Student: How does a small protein grip a surface made largely of prolines, nonpolar side chains and exposed backbone, with only scattered charges? That is the problem posed by this site on KdsC, the bacterial 3-deoxy-D-manno-octulosonate 8-phosphate phosphatase.

The target sequence is MPQPPSIQDYSKSLSEEIRTRLSNLQLLLMDVDGVLTDGRVIMADDGVESKQFSTRDGFGLFWIRKTGVKTGVISGRSSPATEQRCKNLRLDEIHLGQTKKLPVFESIVQKLSLNPMHIAFIGDDLIDLPVMKRCGISACPMDAHEEVLRHVDIILPAPGGHGAARYFVDLYLHAAGHWDSSIKDILNDNY

The starting minibinder, 64 residues long, is MIERKEIKIGDYTVTMVVEISDDGDEDNDEVKAVAIRPPDGEGWQPLPFKLMKEVKEYVKELAR

Predicted structure:
């Protein structure tokens, strides 16, 4: 079995403009369904919803916070499973049940006094496009809607719920020059 | 034009998103993203290939 090339090689293949925008990242916003999950919902007879989240995303989102990048979600759905996952991830911005995402994005920008150029959004469907067009970096999983694939800056080489957000974090760590220090901290149990 | 493609080699699945080249030569299609799922796995492993030619060479090695 041939070995896949390293993520370091992929990070170096990004354009200089994208690498620069990644290095200035201050806030990572994400959809939940279809990004942190595969977009499927298991609905029980009593209306209880279940979802599957990637533990690889969990570590990535934990670690990016250590670099000073804020994290958050803007989701059109709300469920106890999603709420619990967002709390476990210690997200700085948790916005669930939002029928329109752009007004929420604008309120976050104003509250945090951020330049949208320093914000990334990972989305997978048409309702994400208005926010994605406002952000400095837009990204999507590789199984995103065709129209999203046409508009984003980065197509992440993983499906939603299968490490797409983690891959984004790793790209960020390389582009911002945090990779070597992150590995050193982890190896020294400094986290 | 953007297309999503899959190649199955035994139990492996290689999934990609490509932009079709203007010259009609598939080898020159630009790979926007590509990943492989191993036979036992839930884990997709990203592959950083930029051209369809590179994906085809990798697939040939898998098939050996």
């Amino acid at each position: 079995m041939p070995q896949p090339p390293s993520i370091q090689d992929y990070s170096k293949s990004l354009s200089e403009e994208i690498r620069t925008r990644l290095s200035n990242l201050q806030l990572l916003l994400m959809d939940v369904d279809g990004v942190l999950t595969d977009g499927r919902v298991i609905m029980a007879d009593d209306g209880v919803e279940s979802k599957q989240f990637s533990t690889r995303d969990g570590f990535g989102l934990f670690w990016i916070r250590k670099t000073g990048v804020k994290t958050g979600v803007i989701s059109g759905r709300s469920s106890p499973a999603t709420e619990q996952r967002c709390k476990n991830l210690r997200l700085d911005e948790i916005h669930l049940g939002q029928t329109k995402k752009l007004p929420v994005f604008e309120s976050i920008v104003q509250k945090l006094s951020l330049n949208p150029m320093h914000i990334a959004f990972i989305g997978d469907d048409l309702i994400d496009l208005p926010v994605m067009k406002r952000c400095g970096i837009s990204a999507c999983p590789m199984d995103a809607h065709e129209e999203v694939l046409r508009h984003v800056d980065i197509i992440l080489p993983a499906p939603g719920g299968h490490g797409a957000a983690r891959y984004f974090v790793d790209l960020y760590l390389h582009a911002a020059g945090h990779w070597d220090s992150s590995i050193k901290d982890i190896l020294n149990d400094n986290y | 034009m953007i297309e999503r493609k899959e190649i199955k080699i035994g139990d492996y699945t290689v999934t990609m998103v490509v932009e079709i080249s203007d010259d009609g030569d598939e080898d020159n299609d630009e790979v926007k993203a590509v990943a492989i799922r191993p036979p036992d796995g839930e884990g997709w492993q990203p592959l950083p290939f930029k051209l369809m030619k590179e994906v085809k060479e990798y697939v040939k090695e898998l098939a050996r």

Tutor: Such a surface generally calls for close-fitting nonpolar groups and well-placed hydrogen bonds. All structures and outcomes here are computed, with binding judged from predicted interfaces rather than measured.

At the start, the binder's strands lie against the target's Met142, Leu149, Arg150, Ile155 and Pro157, and binder Arg4 hydrogen-bonds to the backbone of target Met142 and Ala144. A binder loop puts Trp44 against target Pro159 and His162, while the binder's helix meets the target's N-terminus. We compare each mutant with the reference, the best design so far, which is initially this one.

Student: What does Gly43Glu do in the binder?

Tutor: Predicted binding is essentially unchanged. Gly43, in a loop, only grazes target Arg56, whereas glutamate rests against it and forms a salt bridge. The charges suit each other, but an exposed ion pair may earn little once it has displaced water. The reference stays.

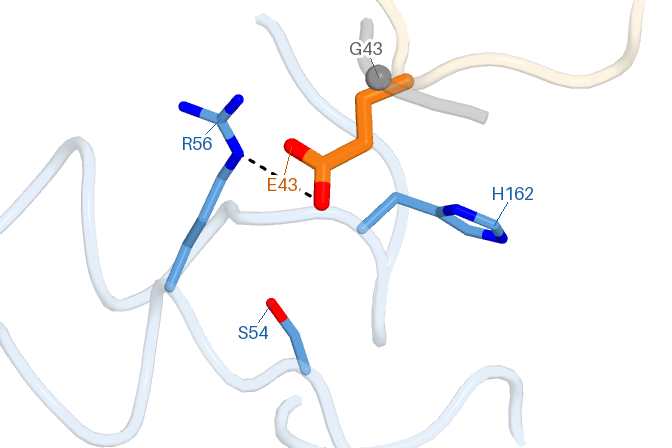
Gly43Glu near target Ser54, Arg56 and His162, with the old side chain gray, the new one orange and target residues blue. Throughout, dashed lines are the polar contacts of just the one model drawn; the discussion ignores those that don't recur across predictions.

Student: How about Lys32Arg + Glu42Lys + Tyr58Leu?

Tutor: That gives a large predicted loss. In the reference, Lys32 on the binder's third strand lies against target Ile155, Tyr58 in the helix covers target Pro2, and Glu42 in the loop has no lasting contact. The mutant has no reliable placement, so its contacts cannot be read. Losing an aromatic ring beside a proline could matter, but so could either other change.

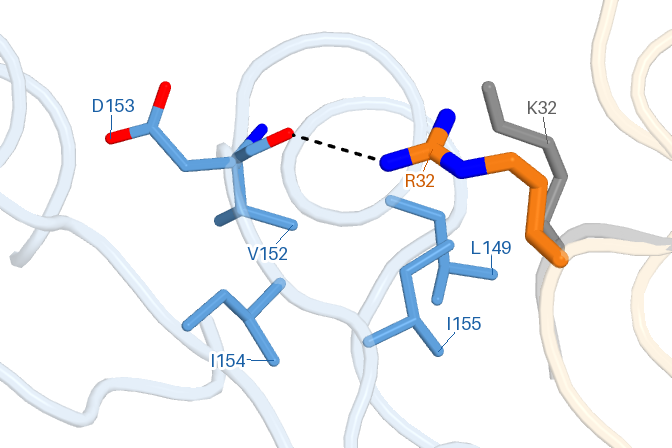
Lys32Arg with target Leu149, Val152, Asp153, Ile154 and Ile155.

Student: And Ile2Tyr + Lys32Glu + Val34Met?

Tutor: Predicted affinity decreases sharply, and the binder's position becomes uncertain. Ile2, on the first strand, had leaned on target Arg150, and Val34 had brushed target Met142 and Pro157. Both become larger, while the residue beside target Ile155 shortens and reverses its charge. Crowding or altered electrostatics could be responsible, but we cannot separate them.

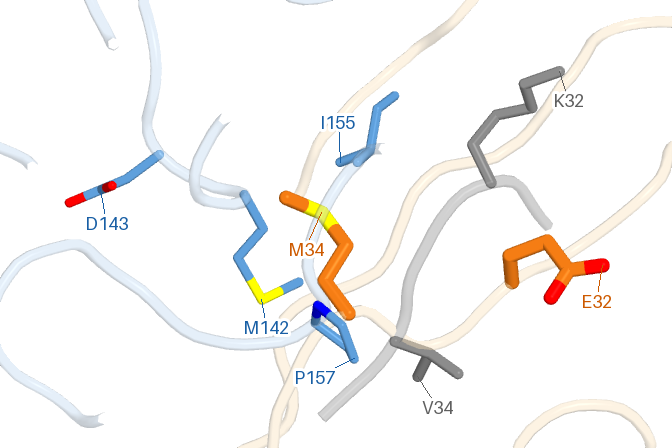
Val34Met and Lys32Glu, laid onto the reference pose, with target Met142, Asp143, Ile155 and Pro157.

Student: What happens with Lys32Glu + Pro46Ala + Lys50Tyr?

Tutor: It is a much poorer predicted binder, with no dependable pose. Besides the Ile155 contact at position 32, it disturbs the binder's loop, where Pro46 nestled against target Pro157 and Tyr167, and Lys50 hydrogen-bonded to the backbone of target Ser13. Alanine lacks proline's rigid ring, and tyrosine lacks lysine's flexible, charged arm. Lys32Glu has now appeared twice in large losses, though never alone.

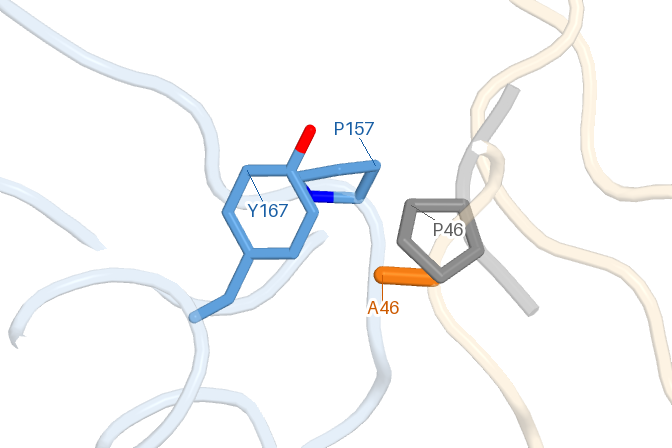
Pro46Ala, laid onto the reference pose, with target Pro157 and Tyr167.

Student: Where does Ala33Trp + Gln45Glu + Glu61Met lead?

Tutor: The modelled interface deteriorates badly, leaving no trustworthy arrangement. Ala33, on the third strand, sat directly against target Ile155 and Pro157, while Gln45 in the loop and Glu61 in the helix only skimmed target Pro4 and Pro2, respectively. Putting an indole where a methyl group fitted is the obvious suspect, although this mutant cannot establish that.

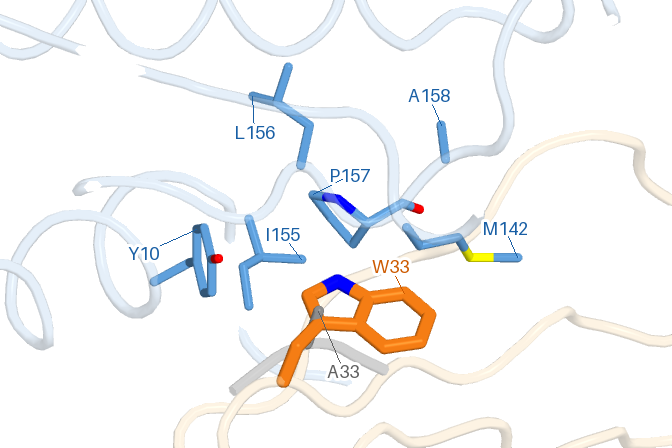
Ala33Trp with target Tyr10, Met142, Ile155, Leu156, Pro157 and Ala158.

Student: What about Ala35Leu + Glu42Ala + Tyr58Gly?

Tutor: This is predicted to impair binding severely, and no clear pose emerges. Ala35, further along the same strand, lightly touched target Met142 and Pro157, and leucine may not fit there. Glycine removes the ring that covered target Pro2 and tends to destabilize helices. Glu42 had no stable contact to lose, but none of these changes is isolated.

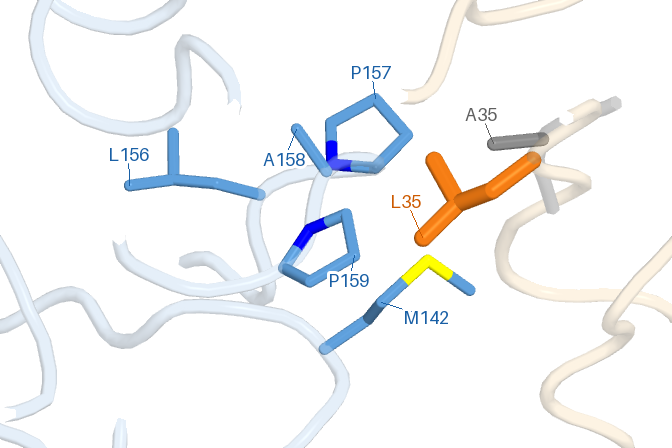
Ala35Leu, laid onto the reference pose, with target Met142, Leu156, Pro157, Ala158 and Pro159.

Student: How does Leu47Arg fare?

Tutor: It brings a clear predicted loss. Leu47, in the binder's loop, only just reaches target Pro5, yet with arginine the complex is no longer placed with confidence. So light a contact hardly explains that. Perhaps a charge is unwelcome beside these prolines, or leucine helps shape the loop.

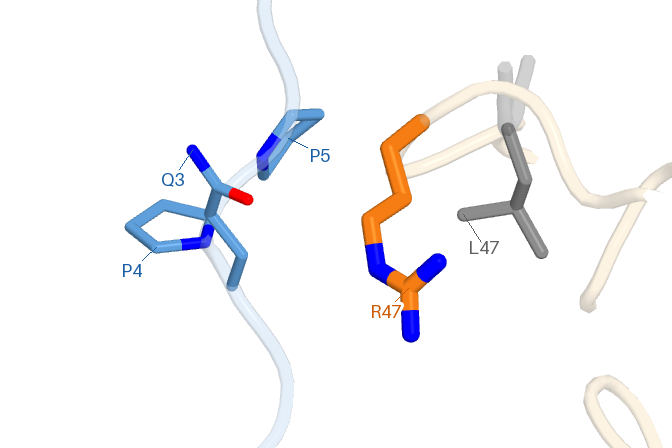
Leu47Arg with target Gln3, Pro4 and Pro5.

Student: And Thr15Ser + Ala35Ile + Leu47Arg?

Tutor: Predicted affinity decreases here too, with the pose unresolved. Thr15, on the second strand, rested on target Met142. Serine removes its methyl group, while isoleucine adds bulk near target Met142 and Pro157. Since Leu47Arg alone gives a broadly similar loss, we learn little about the other changes.

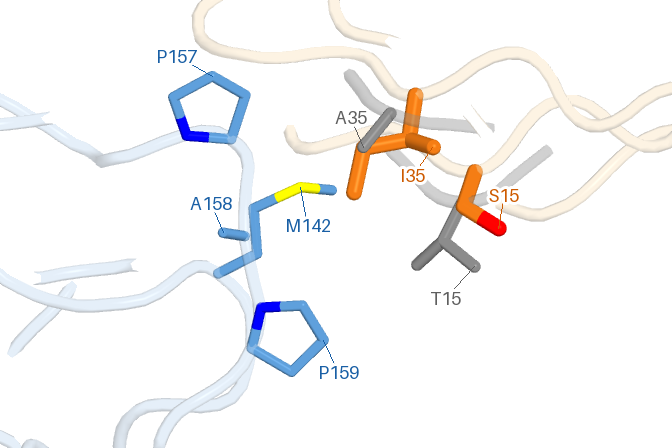
Ala35Ile and Thr15Ser with target Met142, Pro157, Ala158 and Pro159.

Student: What does Ala33Ile do?

Tutor: It is predicted to impair binding greatly. Alanine's snug contact with target Ile155 and Pro157 gives way to an uncertain pose. Isoleucine is nonpolar and comfortable in strands, so size is the likely trouble, which also fits the tryptophan mutant. This strand seems to need a small side chain to approach the target. The starting design remains the reference.

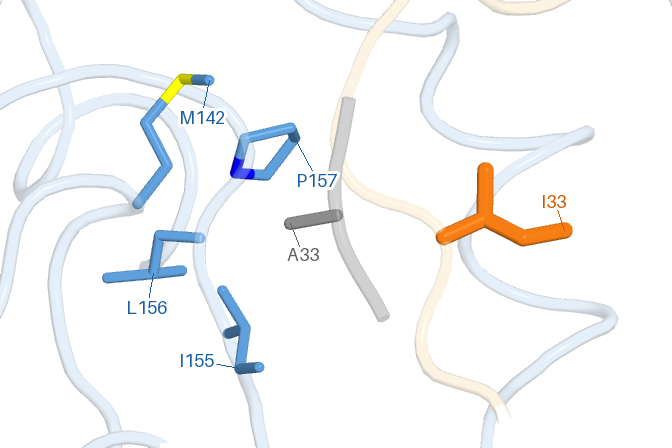
Ala33Ile with target Met142, Ile155, Leu156 and Pro157.

Student: What comes of Val34Ala + Gly43Glu + Pro48Met?

Tutor: The modelled interface improves. Pro48 in the binder's loop lay against target Pro5, and methionine keeps that contact while extending to target Ile7, Tyr10 and Tyr167. Ala34 brushes target Met142 and Pro157 just as valine did, and Glu43 rests on target Arg56. Elsewhere, binder Val17 gains target Met142, and binder Phe49 settles against target Gln3 and Pro4.

A flexible nonpolar chain reaching aromatic neighbours is a plausible source of the gain, especially as Gly43Glu alone was neutral, but the credit belongs to the combination. All three changes enter the new reference.

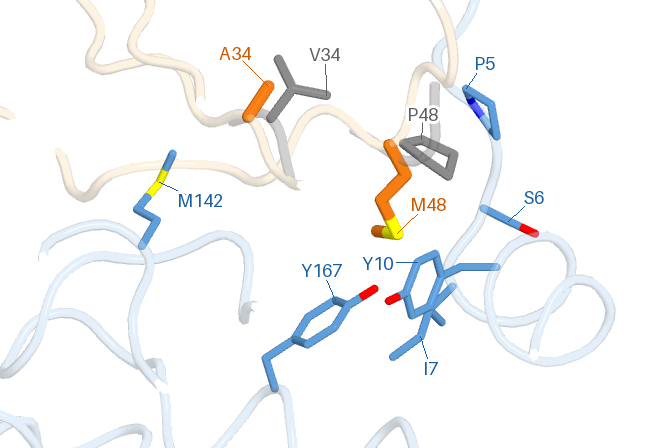
Pro48Met and Val34Ala with target Pro5, Ile7, Tyr10, Met142 and Tyr167.

Student: What about Ile7Met in the binder?

Tutor: Predicted affinity holds about level. Neither side chain at this first-strand position keeps contact with the target, so a nonpolar swap may simply be tolerated. Binder Lys50 gains a hydrogen bond to target Ser13 without evident benefit, and the change is not kept.

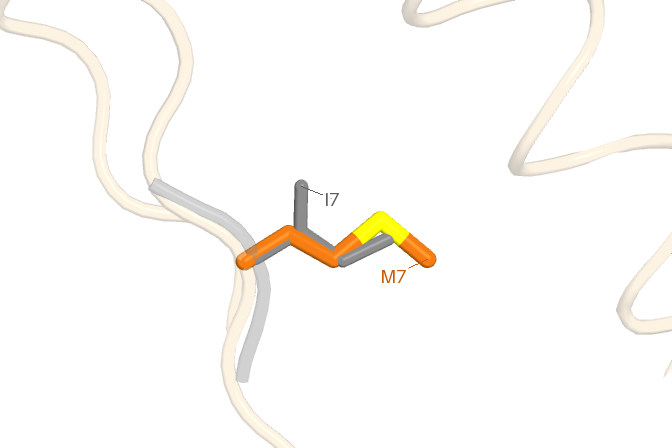
Ile7Met, with no target residue near enough to draw.

Student: And Phe49Asp?

Tutor: The result is a far poorer predicted binder, lacking a reliable pose. From the binder's loop, Phe49 spreads its ring across target Gln3, Pro4 and Pro5. Proline rings pair well with aromatic faces. Aspartate removes that face and brings a charge that prefers water, which probably explains the loss.

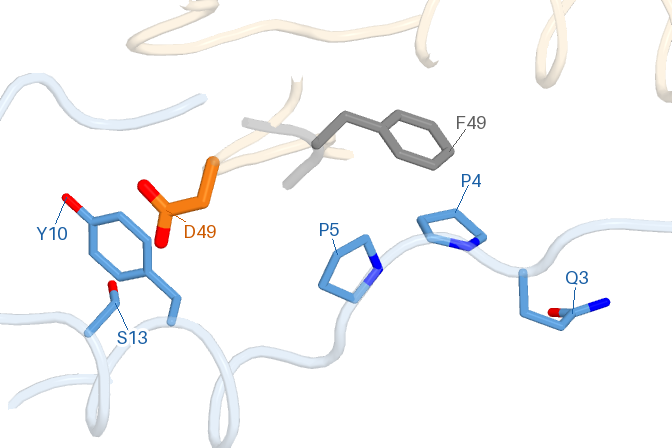
Phe49Asp, laid onto the reference pose, with target Gln3, Pro4, Pro5, Tyr10 and Ser13.

Student: What happens with Met52Arg?

Tutor: Predicted affinity increases markedly. The contacts do not explain why: neither residue at this helix position steadily touches the target, and binder Met48 even loses its contact with target Pro5. Arginine might stabilize the binder's own structure or alter its charge favorably, but that is conjecture. The change is carried forward into the reference.

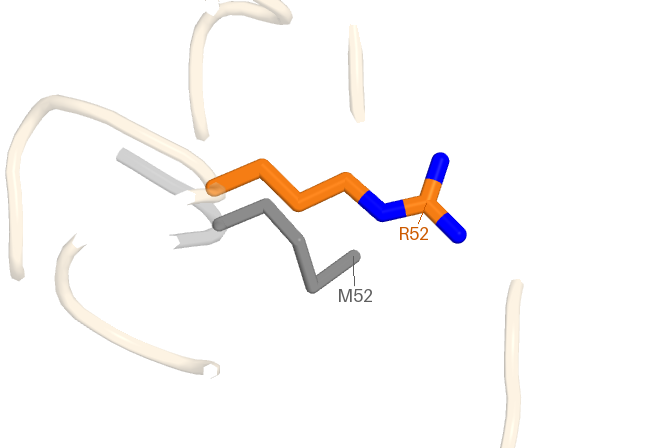
Met52Arg, with no target residue close enough to show.

Student: How does Phe49Tyr compare?

Tutor: It produces a large predicted loss. Tyrosine still lies on target Pro4 and Pro5, but the contact with Gln3 disappears. Its hydroxyl may be hard to accommodate or may shift the ring. Together with the aspartate result, this suggests that the position prefers a wholly nonpolar ring, so Phe49 stays.

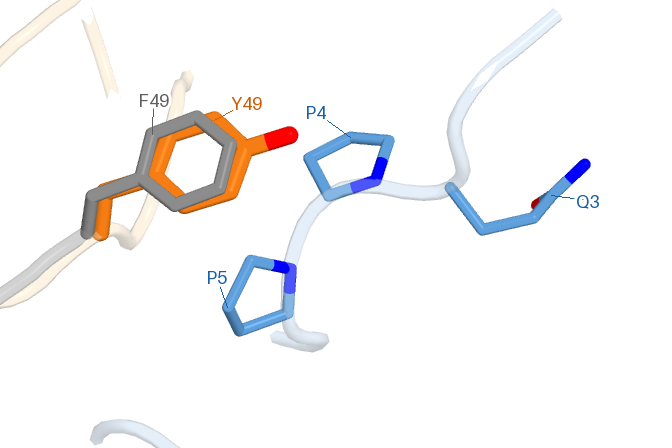
Phe49Tyr with target Gln3, Pro4 and Pro5.

Student: What does Glu42Asp do?

Tutor: The modelled interface is about as good as before. Glutamate had no persistent partner, and aspartate only grazes target His162, while binder Leu62 loses touch with target Met1. Keeping the charge at this peripheral loop position seems to matter little either way. The reference is unchanged.

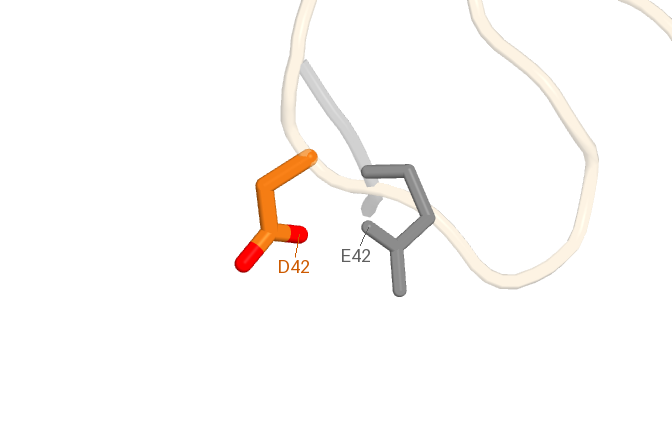
Glu42Asp, with no target residue within drawing range.

Student: And Glu57Asp?

Tutor: That is predicted to impair binding. Neither residue at this helix position holds a target contact, and binder Glu43 actually gains a hydrogen bond to target His162, so the contacts offer no explanation. Aspartate generally suits helices less well than glutamate, which could be the cause. Glu57 stays.

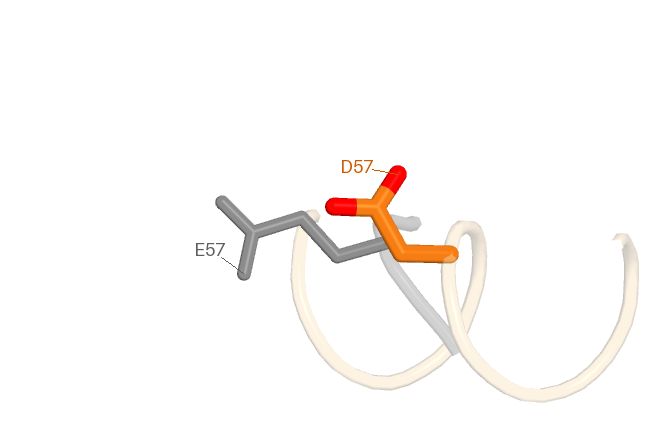
Glu57Asp, with no target residue near enough to appear.

Student: Which design comes out best overall?

Tutor: The one carrying Val34Ala + Gly43Glu + Pro48Met + Met52Arg. It is a much better predicted binder than the start, and its interface is modelled with confidence.

Its sequence is MIERKEIKIGDYTVTMVVEISDDGDEDNDEVKAAAIRPPDGEEWQPLMFKLRKEVKEYVKELAR

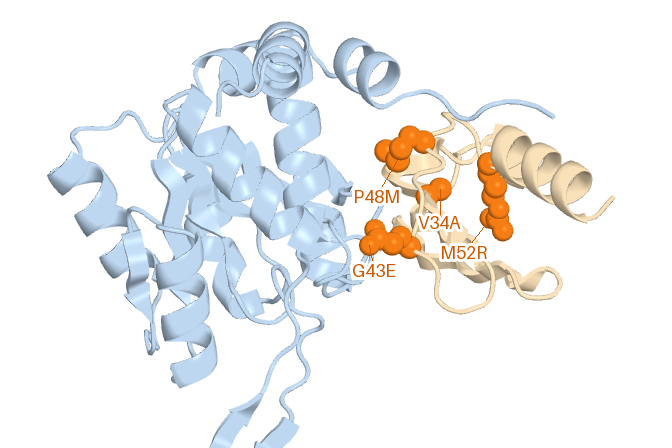
The whole final complex, with the target pale blue, the binder pale orange and side chains that differ from the start as orange spheres.

Student: So what does this target want from a binder?

Tutor: The predictions favor small and nonpolar side chains on the strands facing target Met142, Leu149, Ile155 and Pro157. Binder Ala33 has the clearest support, with Ile2, Thr15, Val17 and Ala35 completing that surface and Arg4 bonding to the target's backbone.

In the binder's loop, they favor phenylalanine at 49 over target Gln3, Pro4 and Pro5, and leucine over arginine at 47. Met48 reaches target Tyr10 and Pro157, though its benefit appears only in combination. Trp44 and Pro46 supply rings against target Pro159 and Pro157, respectively, and Tyr58, Glu61 and Leu62 meet target Met1, but none is tested alone. The salt bridge from Glu43 to target Arg56 looks optional.

Away from the contacts, the predictions favor arginine at 52 and glutamate at 57. They argue against bulk at 33, charge or a hydroxyl at 49 and, less certainly, larger residues at 35 or replacing Lys32.